The target is a DNA-binding helix-turn-helix protein from Lactobacillus.

Target sequence: MKTETETEKMLDELTKDDPKLKEYAEQYSRQLDASVAVTKLRKKEGLSQQDLADKVNVSKSTIARIENGTMNPTLKMLDKIGMAVGKHLLISYN

Starting minibinder: SKEETLKKISETIELAIELMKQTDNEKVIKALKEIAIQLILIRDLIRTGKAEDAYKLFVKVYKELKKIIKKDKLKVKKANQ

Here is the predicted structure of the unmutated complex.
Amino acid sequence: MKTETETEKMLDELTKDDPKLKEYAEQYSRQLDASVAVTKLRKKEGLSQQDLADKVNVSKSTIARIENGTMNPTLKMLDKIGMAVGKHLLISYN
Amino acid sequence: SKEETLKKISETIELAIELMKQTDNEKVIKALKEIAIQLILIRDLIRTGKAEDAYKLFVKVYKELKKIIKKDKLKVKKANQ
Repeated sequence: MKTETETEKMLDELTKDDPKLKEYAEQYSRQLDASVAVTKLRKKEGLSQQDLADKVNVSKSTIARIENGTMNPTLKMLDKIGMAVGKHLLISYN
Repeated sequence: SKEETLKKISETIELAIELMKQTDNEKVIKALKEIAIQLILIRDLIRTGKAEDAYKLFVKVYKELKKIIKKDKLKVKKANQ
């Protein structure tokens, strides 16, 4: 792993006394992980957002909001998305 | 102004997220995610008036984003805005 950058160090110092802001940033980071995972899966399958939405039986806007990080998908939704393209959701803790 | 800067930060966050959709390169995706997270922290620091240095950090992070865009040939287009 690379060392912490100057930007990271300054941000850590400026935010060290605001644990709620740091918690929010971590939660948002996980939401973006889900966004990337759904986008990556969809593109790997050669599907448009509309194509995936049709396969999952949801609106295109639902897929778009998941992928642009404005919607936090439920576990059920992530599972449905995977199953629509023949994939199973795998979950682990590290 | 403070308001103009906050608006630009919000637009830059949206841009970083949109760019994450354009690539399969996991290192680039991770770097863009880190930029989005850093910008959220910077925006909050500016919004609440807690750190004048946050403006300098925005400039630095914005430059980092531009380097990624150029190096990885990402397209700057605001889809669905």

Every structure and binding effect described here is predicted by computation rather than measured.

## Candidate 1: Glu64 to Leu

Glu64, on the binder's third helix, has no lasting contact with the target. With leucine there, computed binding goes up, and this becomes the reference. Leu64 rests against the target's Glu6, Thr7 and Met10, probably covering surface that suits a nonpolar side chain better than an acid. The binder also shifts, giving up some hydrophobic contacts while its Lys30 pairs with target Glu8 and its Glu34 hydrogen-bonds to target Thr7.

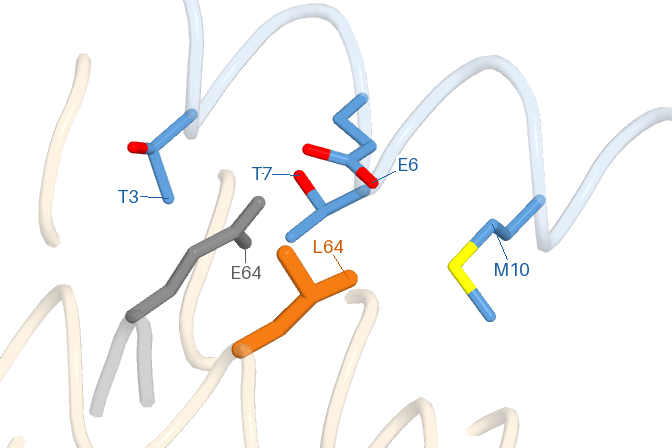
Glu64 to Leu near target Thr3, Glu6, Thr7 and Met10, with the old side chain gray, the new one orange and target residues blue. Throughout, dashed lines are the polar contacts of just the one model drawn; a bond that most other predictions lack is treated as absent in the text.

## Candidate 2: Lys60 to Ala

Binder Lys60, also on helix 3, lies against the target's Met10. Shortening it leaves computed binding about level, so the reference stays. Alanine only grazes Met10, suggesting that the lysine's contact contributes little.

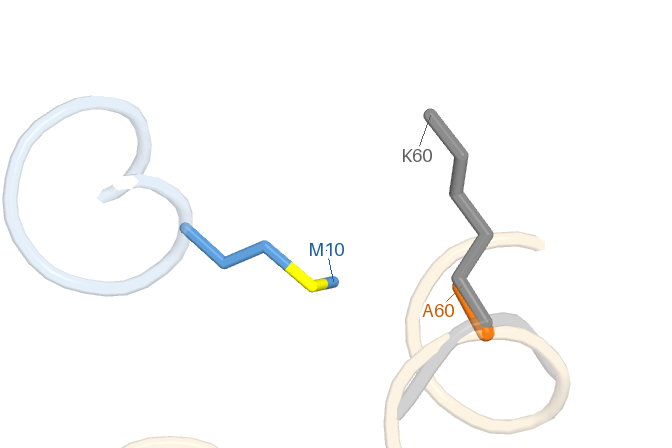
Lys60 to Ala beside target Met10.

## Candidate 3: Ala36 to Arg

Ala36, on binder helix 2, just brushes the target's Leu32. The arginine variant is predicted to bind far more weakly and is dropped. No reliable complex emerges, perhaps because a long, charged side chain cannot fit beside that leucine.

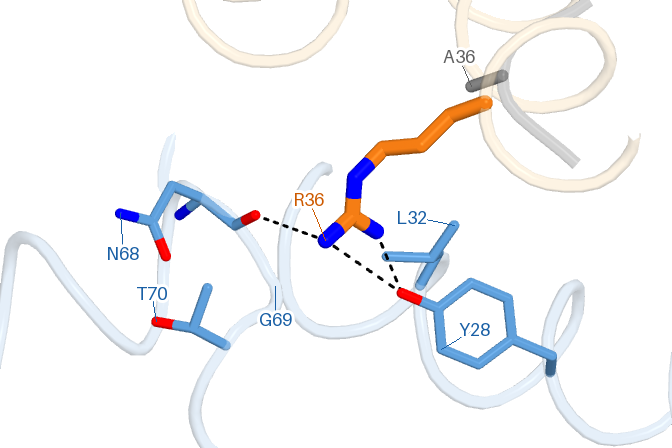
Ala36 to Arg with target Tyr28, Leu32, Asn68, Gly69 and Thr70.

## Candidate 4: Leu41 to Asn, Val61 to Ile

Binder Leu41 sits among the target's Leu14, Leu21 and Tyr24, while binder Val61 hardly reaches Met10. Computed binding goes down sharply, and neither mutation is kept. In a shifted pose, Asn41 meets target Leu11 and Ile61 meets Thr7. Putting a polar amide into a hydrophobic patch is the likelier problem, though the mutations are not tested separately.

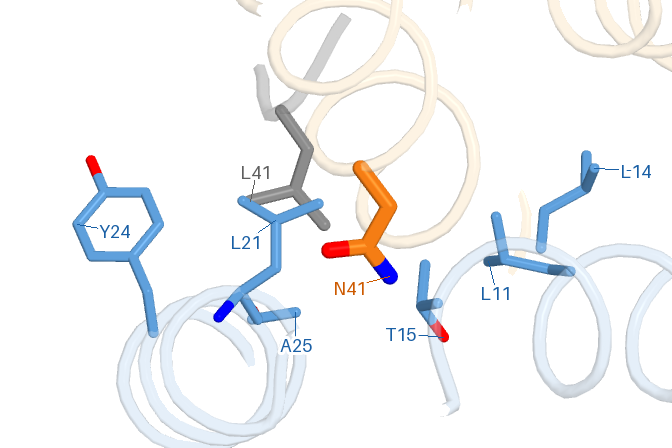
Leu41 to Asn among target Leu11, Leu14, Thr15, Leu21, Tyr24 and Ala25.

## Candidate 5: Met20 to Asn

Met20, on binder helix 1, leans on the target's Val36. This candidate is predicted to bind much more weakly, so methionine stays. Asn20 finds no stable partner, and more distant contacts with target Thr3, Thr7 and Leu11 disappear. A short, polar side chain probably cannot replace the methionine's nonpolar packing.

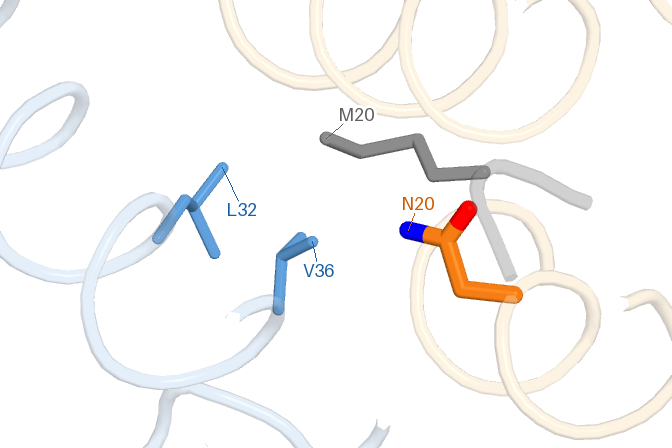
Met20 to Asn near target Leu32 and Val36.

## Candidate 6: Met20 to Ala, Leu64 to Phe

These mutations replace the binder residues touching target Val36 (Met20) and Glu6, Thr7 and Met10 (Leu64). Computed binding goes down, and the reference holds. Ala20 only skims target Val36 and Lys40, and the binder moves so that Phe64 lies on the target's Met1, Lys2 and Thr3. Too little bulk at one site, too much at the other, or both could be responsible.

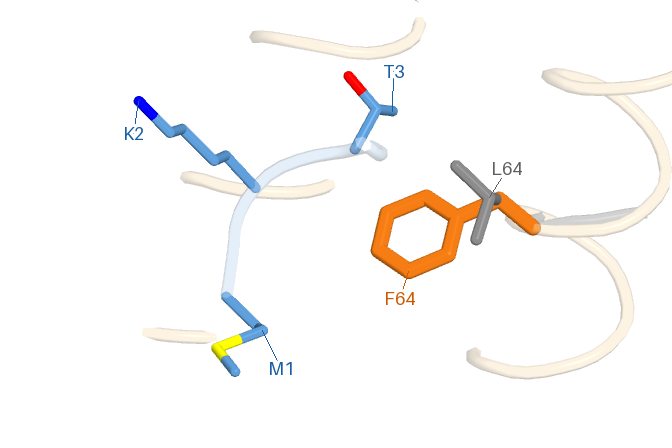
Leu64 to Phe with target Met1, Lys2 and Thr3, the old binder overlaid on the new pose.

## Candidate 7: Glu34 to Lys

Binder Glu34 hydrogen-bonds to target Thr7 and the backbone of Glu8 and touches Leu11, but sits near Glu8's like charge. Reversing the charge makes no real difference to computed binding, and glutamate stays. Lys34 forms a salt bridge with target Glu8, but the pose shifts and binder Lys30 loses its own bridge to that residue. The changes seem to cancel.

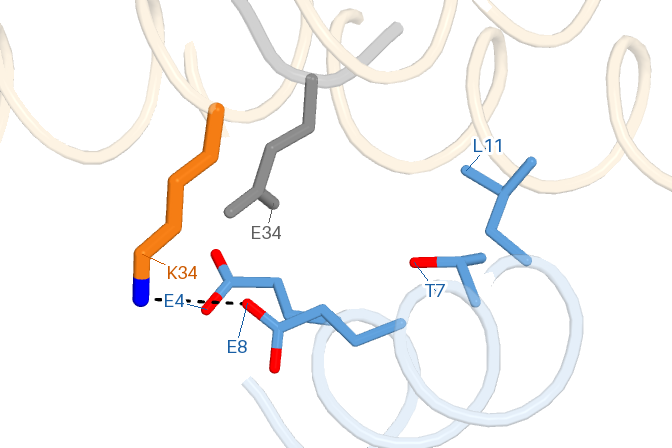
Glu34 to Lys beside target Glu4, Thr7, Glu8 and Leu11.

## Candidate 8: Ile37 to Phe

Ile37, midway along binder helix 2, nestles among the target's Leu11, Ala25, Tyr28 and Ser29. With phenylalanine, the design is predicted to bind more weakly and is set aside. The ring lands on target Lys22, Ala25 and Glu26 as the binder repositions, which suggests it is too large for the isoleucine's site.

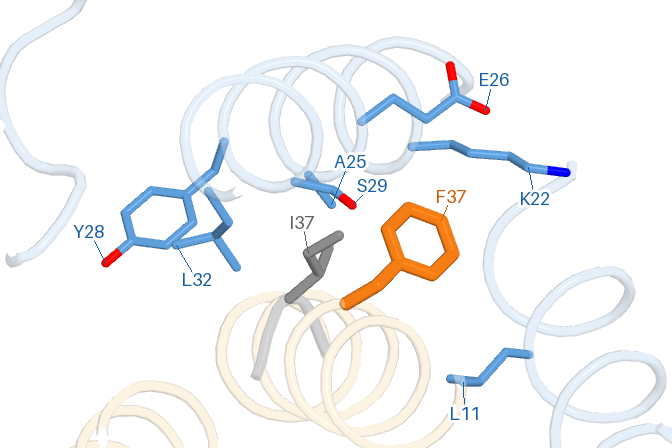
Ile37 to Phe with target Leu11, Lys22, Ala25, Glu26, Tyr28, Ser29 and Leu32.

## Candidate 9: Ile17 to Met

On binder helix 1, Ile17 contacts the target's Leu32 and Asn68. Computed binding holds steady, as does the reference. Methionine keeps the Leu32 contact and loses Asn68, so one nonpolar side chain seems about as useful here as the other.

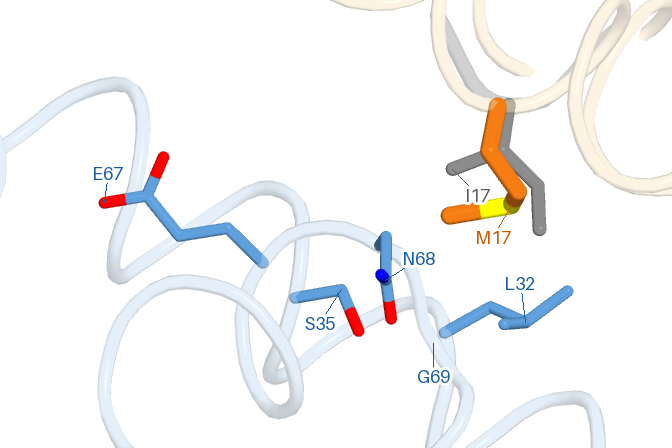
Ile17 to Met near target Leu32, Ser35, Glu67, Asn68 and Gly69.

## Candidate 10: Lys30 to Arg

Lys30, early in binder helix 2, makes a salt bridge with target Glu8. The arginine version is predicted to bind about as tightly and is not adopted. Arg30 has no consistent partner, but in the shifted pose binder Gln38 and Leu41 gain contacts that may compensate.

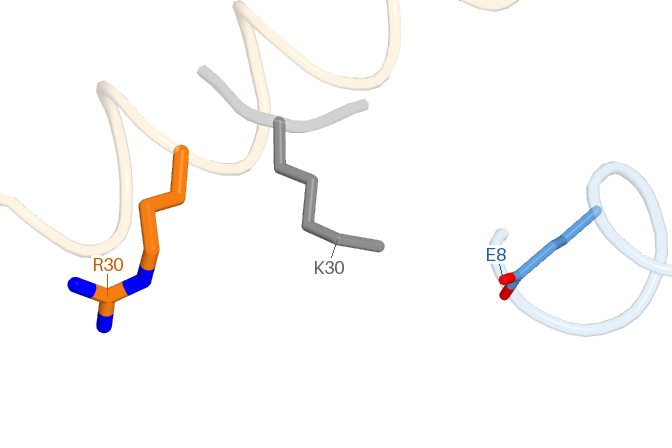
Lys30 to Arg beside target Glu8.

## Candidate 11: Lys33 to Tyr, Ile37 to Glu

Binder Lys33 pairs with the target's Asp33, hydrogen-bonds to Ser29 and lies along Leu32. One turn on, binder Ile37 fills the site between target Leu11 and Tyr28. Computed binding goes down steeply, and both mutations are discarded. The complex cannot be modelled with confidence. Removing the salt bridge or burying an acid could each explain that.

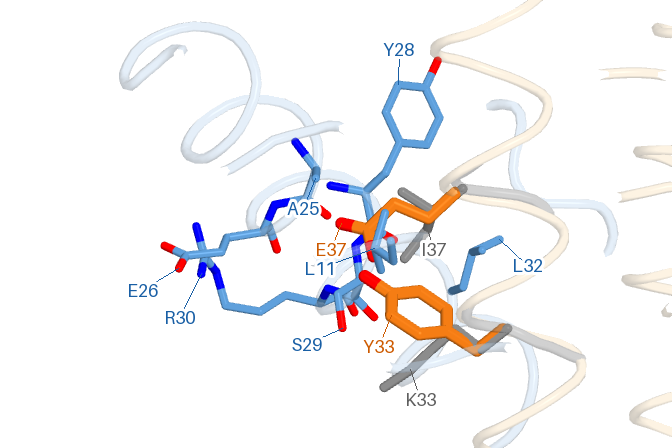
Lys33 to Tyr and Ile37 to Glu, overlaid on the earlier pose, with target Leu11, Ala25, Tyr28, Ser29 and Leu32.

## Candidate 12: Val28 to Arg, Ile68 to Gln

Binder Val28 scarcely reaches target Glu4, and binder Ile68 rests on Thr3. Together the mutations leave computed binding essentially unchanged, so the reference stands. Arg28 engages nothing steadily and Gln68 only brushes target Thr3, suggesting that this edge of the interface tolerates polar residues.

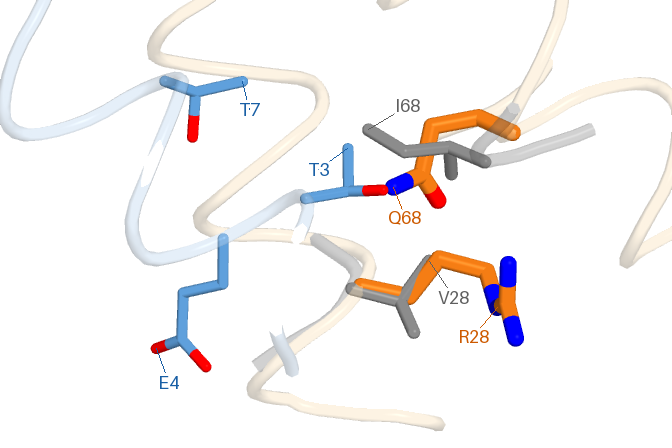
Val28 to Arg and Ile68 to Gln near target Thr3, Glu4 and Thr7.

## Candidate 13: Lys33 to Trp

This time binder Lys33, the partner of target Ser29, Leu32 and Asp33, changes alone. The variant is predicted to bind far more weakly and goes no further. Again there is no trustworthy pose. Like tyrosine, tryptophan is bulky and uncharged, so the site probably needs lysine's slim shape, its positive charge, or both.

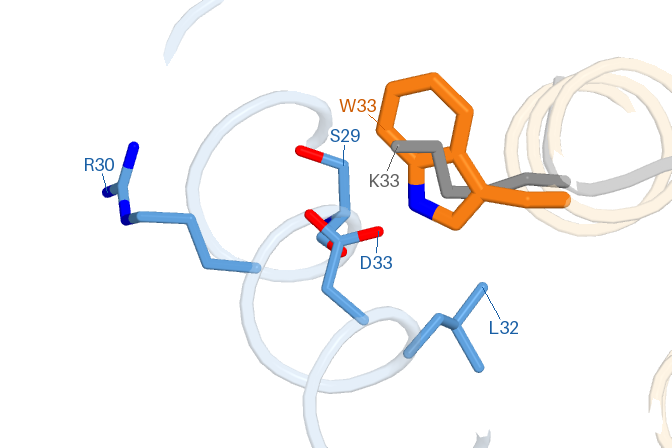
Lys33 to Trp with target Ser29, Arg30, Leu32 and Asp33.

## Candidate 14: Ile40 to Tyr, Ala54 to Gly

Ile40, on binder helix 2, touches the target's Tyr28, while Ala54 on helix 3 has no regular target contact. Computed binding goes up, and both mutations enter the reference. Tyr40 spans target Tyr28 and Leu32 and hydrogen-bonds to the backbone of Gly69. Nearby packing increases, though binder Met20 comes off target Val36. Gly54 still has no partner, making the tyrosine the more plausible cause, but no variant separates them.

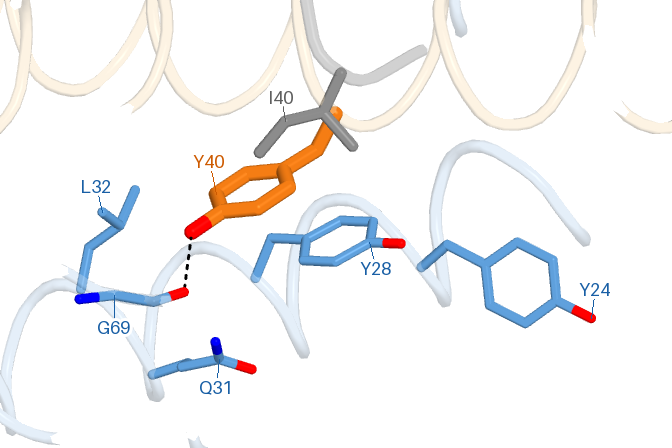
Ile40 to Tyr among target Tyr24, Tyr28, Gln31, Leu32 and Gly69.

## Candidate 15: Lys67 to Leu

Lys67, on binder helix 3, forms a salt bridge with target Glu6. Computed binding barely moves with leucine, and the lysine is retained. Leu67 settles against target Thr3, apparently an even trade for the charge pair.

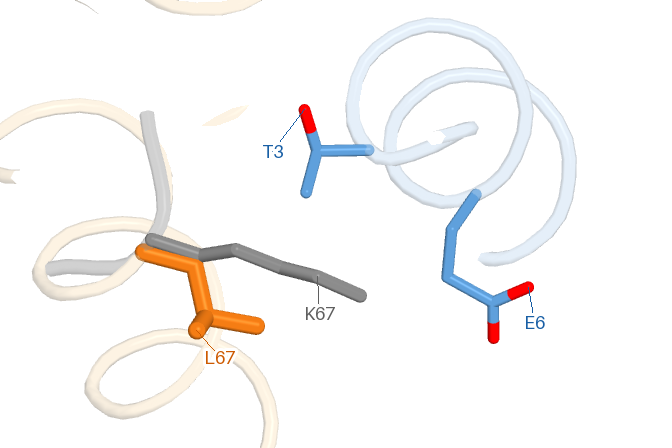
Lys67 to Leu beside target Thr3 and Glu6.

## Candidate 16: Ile17 to Lys

Binder Ile17 still lies against the target's Leu32 and Asn68. With lysine, the design is predicted to bind more tightly and becomes the reference. Lys17 keeps the Leu32 contact and hydrogen-bonds to both the side chain and backbone of Asn68. Its hydrocarbon stem and polar tip likely suit this mixed surface better than isoleucine or methionine. Binder Met20 also returns to target Val36, and binder Asp24 pairs with target Lys40.

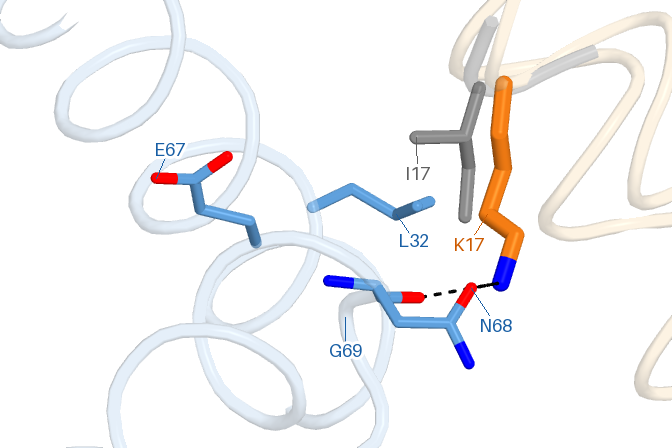
Ile17 to Lys with target Leu32, Glu67, Asn68 and Gly69.

## Candidate 17: Lys60 to Val, Asp72 to Ala

Binder Lys60 touches target Met10, and binder Asp72 sits near the like-charged Glu4. Computed binding goes down, so neither mutation is carried forward. Val60 contacts target Thr7, Ala72 has no steady partner, and the binder shifts, breaking its salt bridge to Glu8. Since alanine is tolerated at position 60, losing the lysine seems an insufficient explanation, and the contacts leave the cause open.

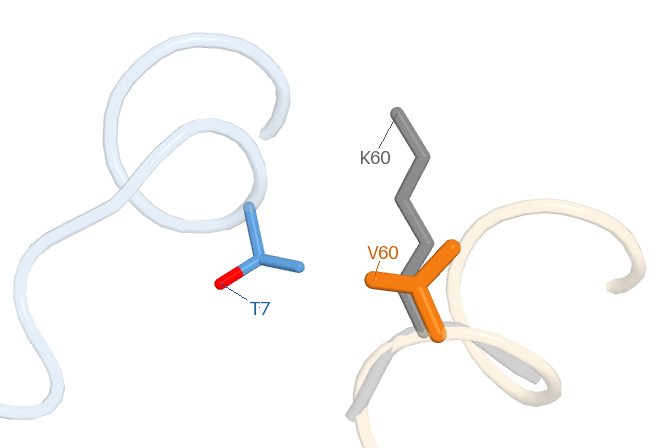
Lys60 to Val beside target Thr7, the old binder overlaid on the new pose.

## What this target wants

The best design is candidate 16, which carries Ile17 to Lys, Ile40 to Tyr, Ala54 to Gly and Glu64 to Leu. Its interface is confidently modelled, and it is predicted to bind far more tightly than the start.

Final sequence: SKEETLKKISETIELAKELMKQTDNEKVIKALKEIAIQLYLIRDLIRTGKAEDGYKLFVKVYKLLKKIIKKDKLKVKKANQ

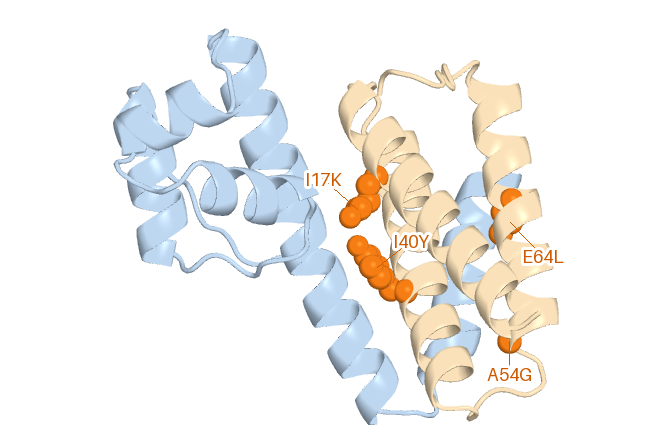
The final complex, with the target pale blue, the binder pale orange and side chains that differ from the start as orange spheres.

The predictions favor a hydrophobic center on binder helix 2: Ile37 between target Leu11 and Tyr28, Leu41 against Leu14 and Tyr24, and probably Tyr40 across Tyr28 and Leu32. On either side, they favor nonpolar Met20 on target Val36 and Leu64 on Thr7 and Met10. Lysine suits binder positions where a side chain can cross target Leu32 to reach a polar partner: Lys33 reaches Ser29 and Asp33, and Lys17 reaches Asn68.

They disfavor aromatic rings at binder positions 33 and 37, arginine at 36 and asparagine at 20. Paired mutations also argue, less firmly, against polar residues at 37 and 41. The substitutions tried at 28, 30, 34, 67 and 68 change computed binding little, so the predictions favor well-fitted central side chains over adjusting these peripheral charges.